Scientist: An arginine stands out among the aromatic side chains at this site on holo-[acyl-carrier-protein] synthase from Streptococcus pneumoniae. Our binder is an antibody Fv.
The target sequence is: MIVGHGIDIEELASIESAVTRHEGFAKRVLTAQEMERFTSLKGRRQIEYLAGRWSAKEAFSKAMGTGISKLGFQDLEVLNNERGAPYFSQAPFSGKIWLSISHTDQFVTASVILEENHES
The starting design is: VH: QVQLVQSGAEVKKPGASVKVSCKAFGYTFTKYALHWVRQAPGQGLEWVGWIKPKKGDTKYAQKFQGRVTMTRDTSISTAYMELSRLRSDDTAVYYCARGLSPSNPGVLGVWGQGTMVTVSS VL: DIQMTQSPSSVSASVGDRVTIACRASQDIFNFLNWYQQRPGKAPQLLIYAADTLQSGVPSRFSGSGSGTDFTLTINSLQPEDFATYYCQQDLDEPFTFGGGTKLEIK

Co-folded model of the target and the binder:
Amino acid sequence: MIVGHGIDIEELASIESAVTRHEGFAKRVLTAQEMERFTSLKGRRQIEYLAGRWSAKEAFSKAMGTGISKLGFQDLEVLNNERGAPYFSQAPFSGKIWLSISHTDQFVTASVILEENHES
Amino acid sequence: QVQLVQSGAEVKKPGASVKVSCKAFGYTFTKYALHWVRQAPGQGLEWVGWIKPKKGDTKYAQKFQGRVTMTRDTSISTAYMELSRLRSDDTAVYYCARGLSPSNPGVLGVWGQGTMVTVSS
Amino acid sequence: DIQMTQSPSSVSASVGDRVTIACRASQDIFNFLNWYQQRPGKAPQLLIYAADTLQSGVPSRFSGSGSGTDFTLTINSLQPEDFATYYCQQDLDEPFTFGGGTKLEIK
């Protein structure tokens, strides 16, 4: 049973500006593992990675609704599986979390669906 | 229960220093950032700086750089703020405040009762 | 430094009224915006963080909205205990600056 859905869209220019102006911004958003990947990337791909993780975490928070009032970006972690698809490796939800991230030249978006397991 | 208890009011002369303490109860002291915020009489809130108690890392607002020192003693779960070369415009209530969570360290979730520091000749 | 501007600086209202308080950041702070309530003679208390998330124990008549540079605190159906001063604060980057405050007074 689907119990939550959230979507987020971000301008890549806004994320790039935040990284440029605020030296701690990426560290506030990314876990240590995410940060290792971030620092290994360059240019546009680096900004797309950070924007994608930001969007995914925002979408997750929206999917959880007002019931998760104490979430921070560091409580959530998004990695890539062996097929390259993004997934939440760390999140305060015990059911299935469906994640999709897409981007254009200017925007990134993420969609999160939360599903509880029901056996009948 | 989580609480922050500050030292009592201080009266100082211009040019002196003051050291305000903030004792933490009911949580793991080293896991949460601790901030200092002041409020002059009839005025708004002004962020002074913060300390991360585990390693003692600090950051101060530029206005206070060179005059403020924030320290802690982890063995007694106590943070300190020392302000030197006091002026009359340093007269204020000084609050300590704890970050809401380790992942929301800049959100001021728990506040001490405040310490009035009066600077007068 | 990121400057935070609140408006109005004061507002008079009656019990039962709906009040809105604005906060503007000098640059994009995303959702790193918090609201505090300070009753006379008391320490401030956290009301809302991350622009729209209510702190535990805060009545549902309080709500926050906005992102980027423009944020709003709304109080629906004012109660006598809501007459206080309200501050916004950004926690994107040090110094974690506050707005100048909005004093909410009984009419």

Colleague: That arginine is the target's R28. Every structure and binding effect here is inferred by computation, not measured. Numbering is sequential along each chain; residues marked heavy or light are the binder's, and the rest are the target's. The baseline is the best design so far.

Scientist: Tell me whether the design with light Q27→S, T53→M and F96→Y gains or loses affinity.

Colleague: Neither; predicted affinity is about unchanged, so the baseline stays. In CDR-L1, light S27 keeps the glutamine's hydrogen bond to H22. Light 53 in CDR-L2 and light 96 in CDR-L3 only graze the target, before and after. Gains around heavy S103 may offset lost hydrogen bonds to E58 and R28.

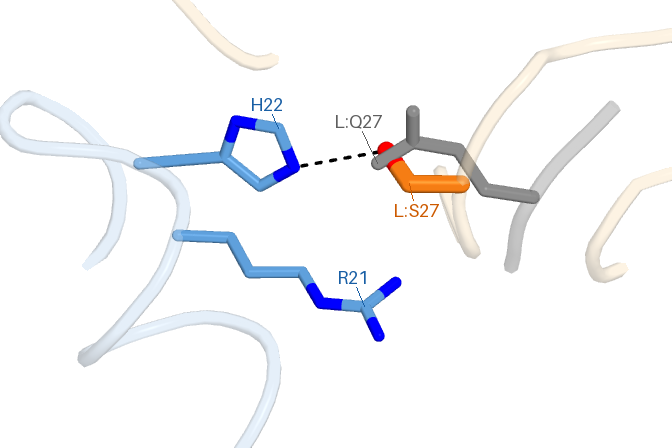
Light Q27→S beside R21 and H22, with the old side chain gray, the new one orange and target residues blue. Throughout, dashed lines are the polar contacts of just the one model drawn; the text follows the consensus of the predictions, so the two can differ.

Scientist: Claim: the design with heavy S103→H, heavy N104→I and light F30→V binds about as well as the baseline. True or false?

Colleague: False; it is predicted to bind worse, and its placement is uncertain. In the baseline, heavy S103 in CDR-H3 hydrogen-bonds to D75, while light F30 in CDR-L1 nestles among S14, I15, A18, F25 and W54. Valine may underfill that space, but the mutations can't be judged separately.

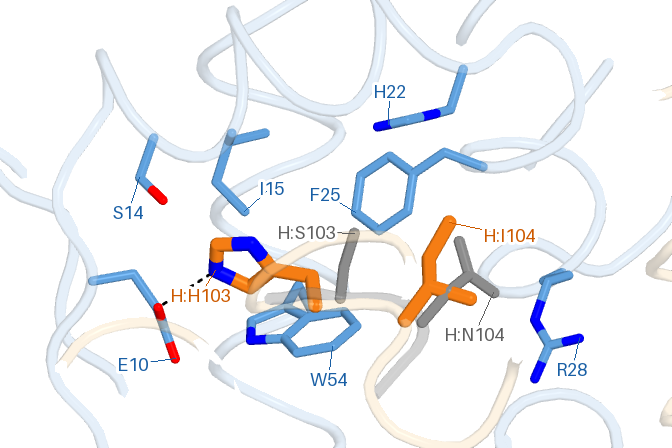
Heavy S103→H and N104→I, with the old binder laid onto the new pose and target residues including H22, F25, R28 and W54.

Scientist: Does heavy S103→N alone lose affinity?

Colleague: Probably, by the prediction, so serine stays. Asparagine could in principle hydrogen-bond to D75 too, but there is no dependable structure to explain the result.

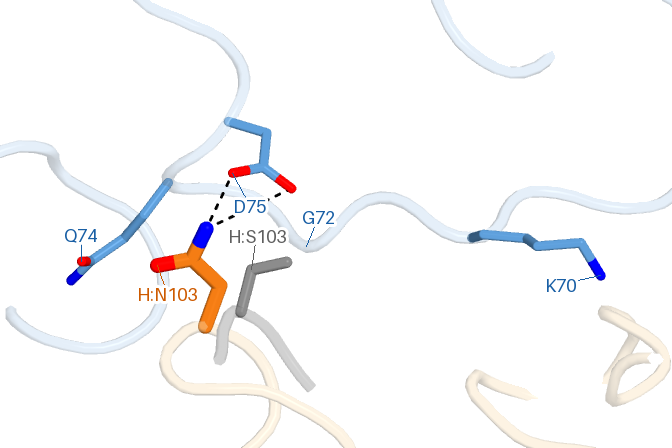
Heavy S103→N with K70, G72, Q74 and D75.

Scientist: After heavy N104→W, does the antibody bind more or less avidly?

Colleague: Apparently neither; modelled binding looks unchanged, and the baseline stands. The asparagine only brushes L71 and G72, whereas tryptophan lies against I68, S69 and G72 and hydrogen-bonds to the S69 backbone. Light-chain contacts lost at H22, K70 and F73 may cancel that gain.

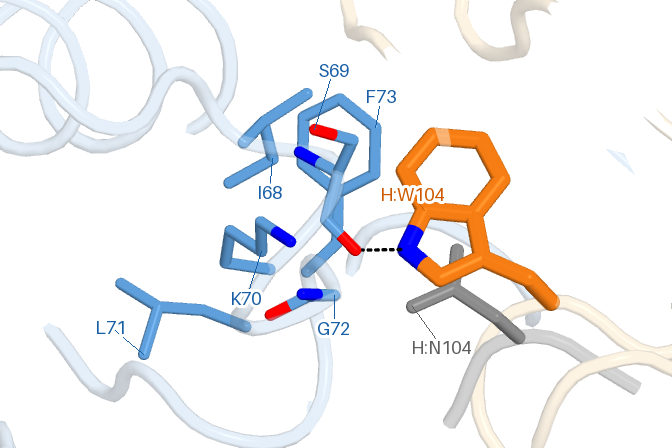
Heavy N104→W beside the target stretch from I68 to F73.

Scientist: Does affinity rise or fall when heavy N104→W comes with heavy G109→A and light N31→H?

Colleague: Predicted affinity rises greatly, and this becomes the baseline. Heavy W104 again meets I68 and S69. Light 31, in CDR-L1, trades a hydrogen bond to E58 for ring packing against W54, I68 and F73. Heavy A109 makes no lasting contact, though it might stiffen CDR-H3. Since tryptophan alone is neutral, the gain seems to need one or both of its companions.

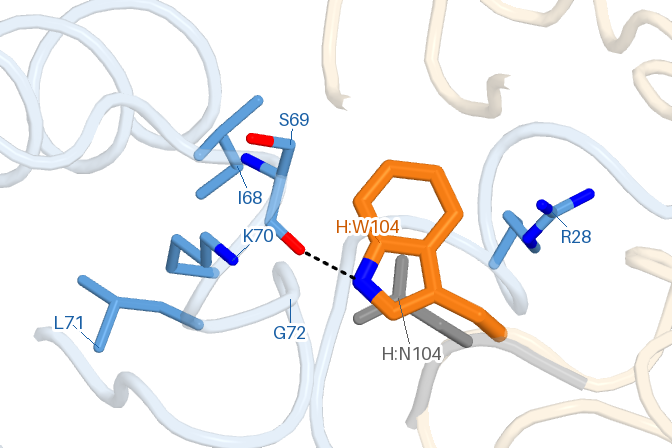
Heavy N104→W with R28 and the stretch from I68 to G72.

Scientist: True or false: heavy S103→R, heavy W104→P and light H31→W leave binding about equal.

Colleague: False; computed binding is far worse, with no reliable placement. These mutations replace the hydrogen-bond partner of D75 and both rings touching I68. Proline may also bend CDR-H3 unfavorably, though no single cause can be picked out.

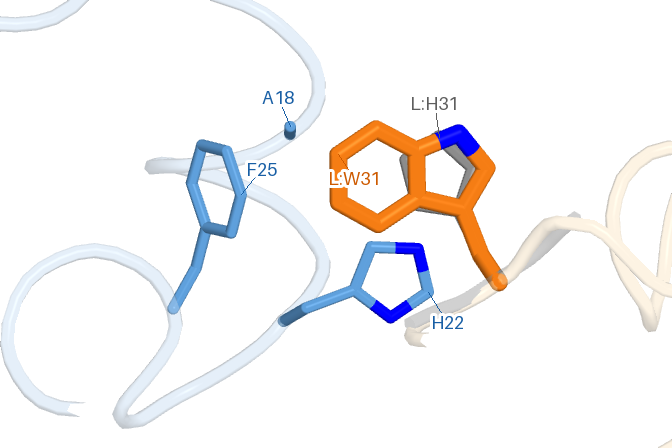
Light H31→W with A18, H22 and F25, the old binder laid onto the new pose.

Scientist: Does the design with heavy A33→D and S103→N lose affinity?

Colleague: No, it is predicted to gain, and both mutations carry forward. Heavy N103 keeps the hydrogen bond to D75 and also rests against G72. Heavy 33, in CDR-H1, has no stable contact either way. Asparagine probably hurts in the starting design, so its value appears to depend on its surroundings.

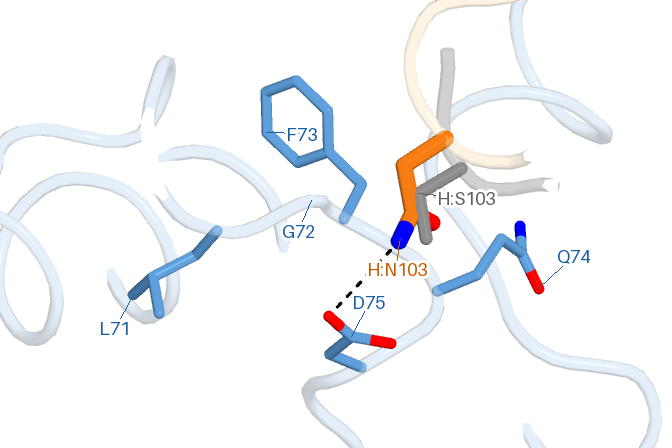
Heavy S103→N beside the stretch from L71 to D75.

Scientist: After heavy N103→R, heavy W104→G and light H31→W, is binding more or less avid?

Colleague: Far less avid in the prediction, so the baseline holds. Heavy R103 engages Q74 instead of G72 and D75, and glycine gives up the hold on I68 and S69. Light W31 reaches W54, E58, K70 and F73, but its neighbor light F30 leaves S14 and I15. The new contacts seem a poor exchange for the old.

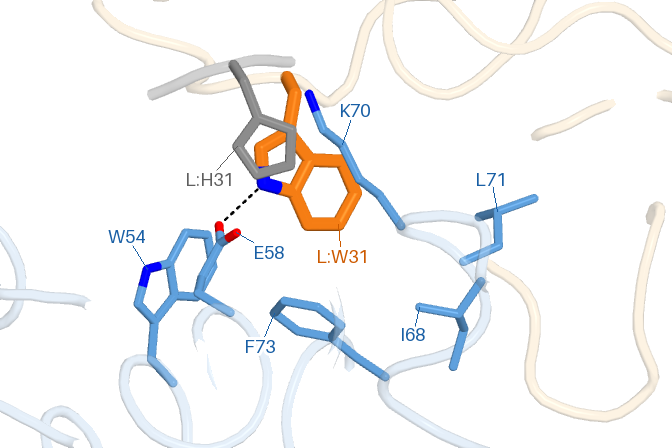
Light H31→W among W54, E58, I68, K70, L71 and F73.

Scientist: Tell me whether the reversion heavy N103→S gains or loses affinity.

Colleague: It loses predicted affinity. Serine here only skims G72 and misses D75, and light Y49 loses a hydrogen bond to the S69 backbone. This isolates a benefit of asparagine in the present baseline, perhaps from its longer reach, so it stays.

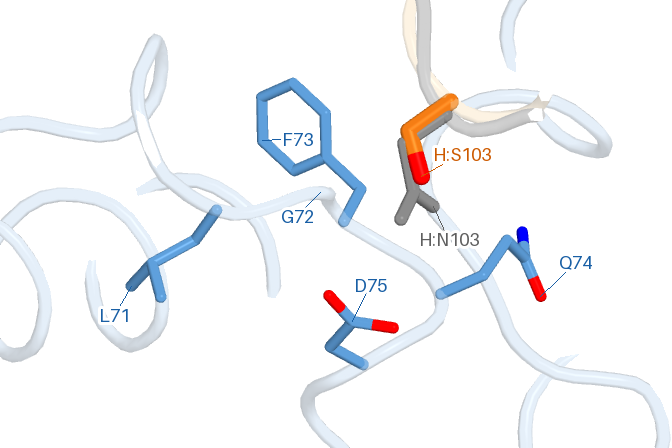
Heavy N103→S beside the stretch from L71 to D75.

Scientist: Claim: the light F32→W design and the baseline bind about equally. True or false?

Colleague: False; it is expected to bind far worse. This CDR-L1 phenylalanine sits against R28 and W54. Tryptophan adds F25 and F73, but light F30 loses S14 and I15, and heavy W104 loses I68. The larger ring may wedge the surfaces apart, touching more itself while unseating other residues.

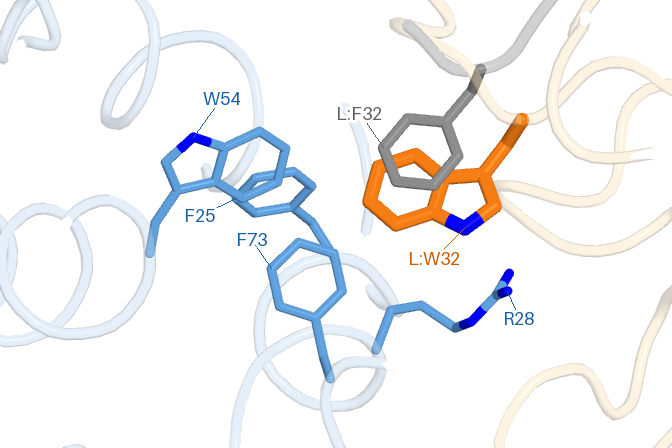
Light F32→W among F25, R28, W54 and F73.

Scientist: Do heavy D57→E, N103→S and W104→R cost affinity?

Colleague: Yes, the computed loss is large. Heavy 57, in CDR-H2, makes no steady contact, and heavy S103 still reaches D75. Heavy R104 hydrogen-bonds to the backbone of I68, S69 and L71, yet light F30 slips off S14 and I15, and light H31 off I68. Bonds from a flexible, charged side chain may not repay the lost packing, and the serine is already unfavorable alone.

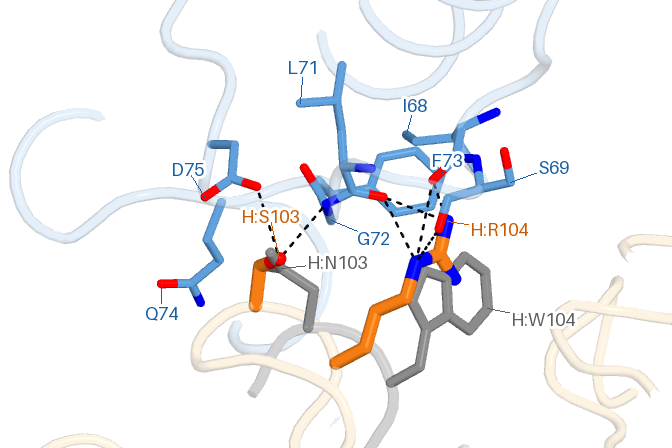
Heavy W104→R and N103→S with I68, S69 and the stretch from L71 to D75.

Scientist: With heavy W104→H, light Q27→S and light H31→V, does it bind more or less avidly?

Colleague: Much less avidly, the prediction suggests, and the complex is too uncertain to read. Smaller side chains might lose the packing of heavy W104 and light H31 around I68, or the hydrogen bonds from light Q27 to R21 and H22.

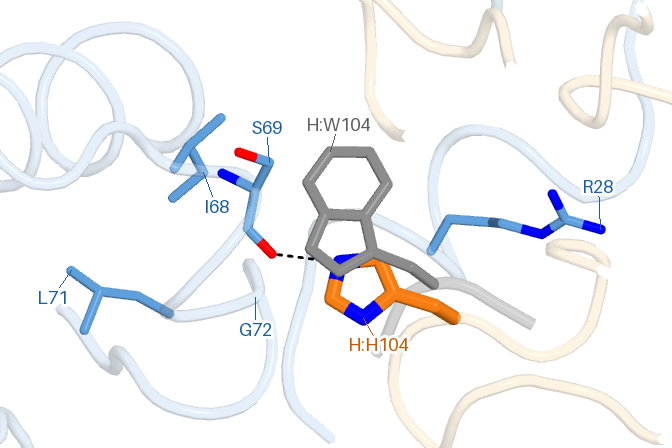
Heavy W104→H with R28, I68, S69, L71 and G72.

Scientist: Is affinity gained or lost with heavy N103→Y, light Q27→T and light D91→W?

Colleague: Predicted affinity drops steeply, and no trustworthy arrangement emerges. In the baseline, light D91 in CDR-L3 forms a salt bridge with R28, which a bulky, neutral tryptophan cannot replace. That is a plausible cause, but the partners of D75 and H22 change too.

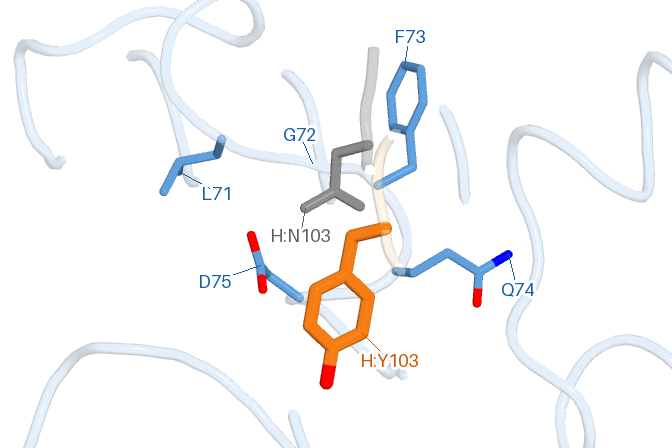
Heavy N103→Y with the stretch from L71 to D75.

Scientist: True or false: heavy K59→H leaves binding about where it is.

Colleague: True, as modelled, and the baseline stays. This CDR-H2 lysine only grazes E23, and histidine makes no lasting contact, so little seems at stake. Elsewhere, light H31 exchanges packing against W54 and I68 for a hydrogen bond to E58.

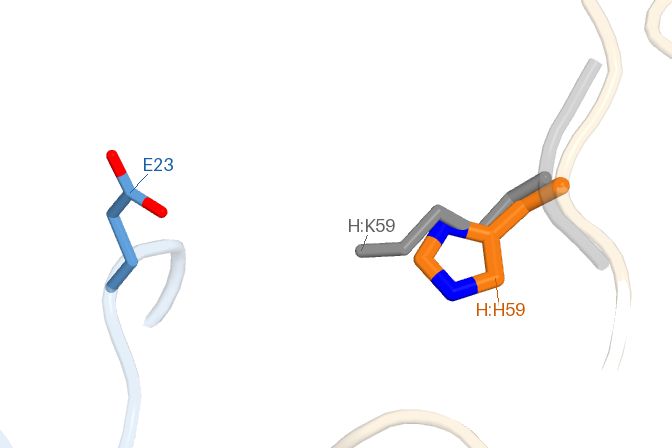
Heavy K59→H near E23.

Scientist: Does the light A50→N design lose affinity?

Colleague: No, it gains predicted affinity and becomes the baseline. In CDR-L2, alanine simply touches S69; asparagine keeps that contact and adds a hydrogen bond, a natural match for a small polar residue. Heavy W104 also spreads onto G72 and F73, while light H31 trades I68 for E58 and light Y49 loses its bond to the S69 backbone. The benefit may therefore involve wider resettling.

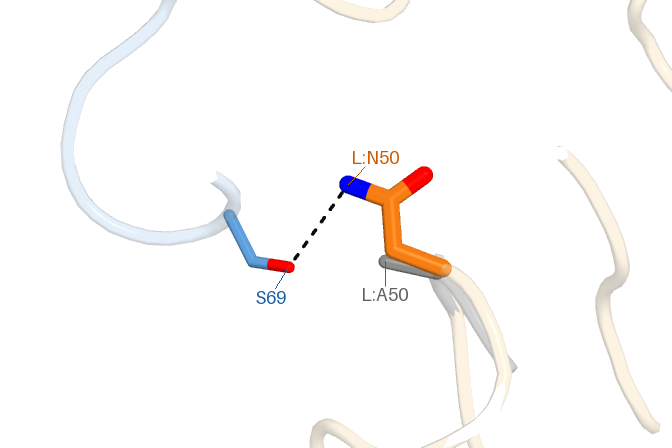
Light A50→N beside S69.

Scientist: After heavy V107→I, is binding more or less avid?

Colleague: Slightly more avid by computation, and the mutation is kept. Neither side chain at this CDR-H3 position holds onto the target, and light H31 loses its contact with W54. The contacts don't explain the gain.

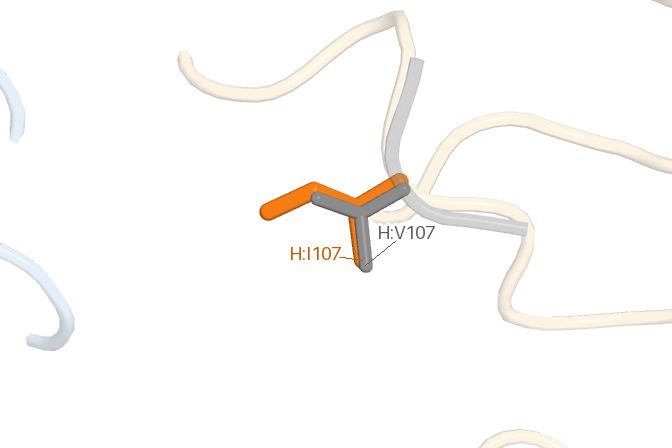
Heavy V107→I, with no target residue close enough to draw.

Scientist: Tell me whether light F32→Y with light D93→Q gains or loses affinity.

Colleague: It is predicted to lose a great deal, with no clear binding position. Tyrosine adds a hydroxyl to the ring lying against R28 and W54. Glutamine lengthens and neutralizes light 93, a CDR-L3 residue that touches and hydrogen-bonds to H22. Either could disturb the fit.

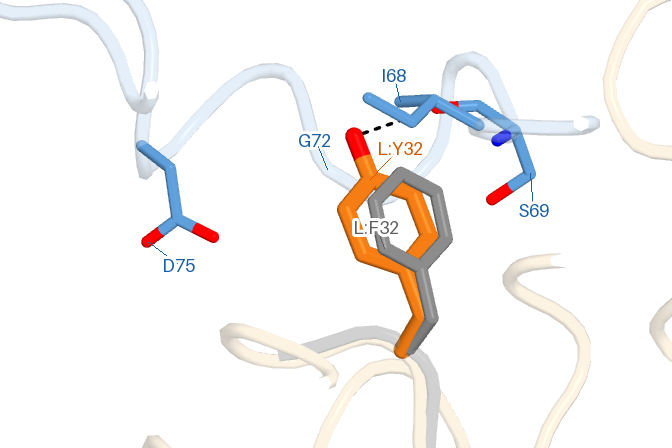
Light F32→Y with I68, S69, G72 and D75, the old binder laid onto the new pose.

Scientist: Claim: the design with heavy N103→H, light N50→L and light D91→W binds about as well as the baseline. True or false?

Colleague: False; expected binding is far worse, and the placement is unresolved. Leucine's side chain cannot hydrogen-bond to S69, tryptophan cannot pair with the charge of R28, and histidine may meet D75 differently. Their shares of the loss are unknown.

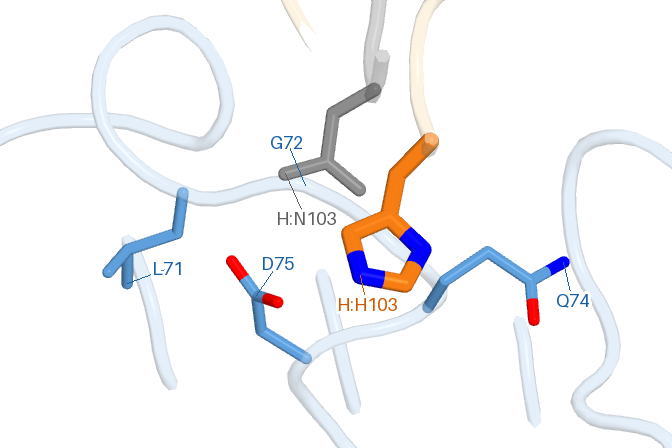
Heavy N103→H with L71, G72, Q74 and D75.

Scientist: Which design comes out best overall?

Colleague: The one carrying heavy A33→D, S103→N, N104→W, V107→I and G109→A, with light N31→H and A50→N. It is predicted to bind far better than the start, and its interface is modelled with confidence.
Its sequence is: VH: QVQLVQSGAEVKKPGASVKVSCKAFGYTFTKYDLHWVRQAPGQGLEWVGWIKPKKGDTKYAQKFQGRVTMTRDTSISTAYMELSRLRSDDTAVYYCARGLSPNWPGILAVWGQGTMVTVSS VL: DIQMTQSPSSVSASVGDRVTIACRASQDIFHFLNWYQQRPGKAPQLLIYNADTLQSGVPSRFSGSGSGTDFTLTINSLQPEDFATYYCQQDLDEPFTFGGGTKLEIK

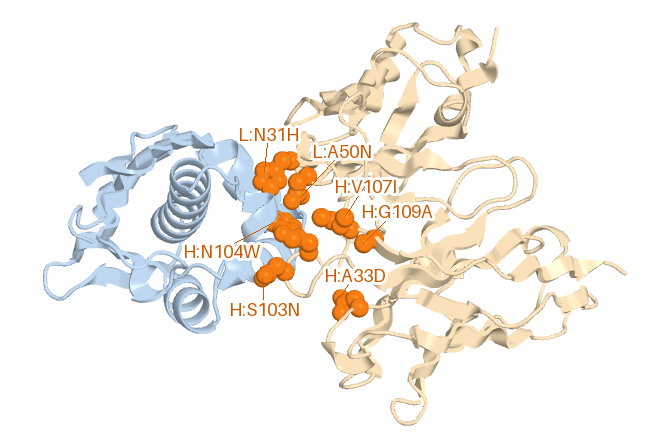
The whole final complex, with the target pale blue, the binder pale orange and side chains that differ from the start as orange spheres.

Scientist: So what does this target want from a binder?

Colleague: The predictions favor closely fitting rings beside well-placed polar groups. Light F30 fills the patch from S14 and I15 to F25 and W54, and light F32 lies against R28 and W54. Acidic light D91 pairs with R28, light L92 covers H22 and F25, and light Q27 and D93 hydrogen-bond to H22. Light H31 links E58 and F73.

Along the stretch from I68 to D75, they favor a broad aromatic at heavy 104 and asparagines at light 50 and heavy 103, facing S69 and D75. Both of those heavy-chain choices appear to pay only alongside other mutations.

They argue against tryptophan at light 32. Designs that shrink light F30, replace light H31 or heavy W104, or put tryptophan at light 91 also fare poorly, though always with other changes present. Above all, they disfavor contacts gained at the expense of the existing fit: every design seen to pull light F30 off S14 and I15 is predicted to bind far worse.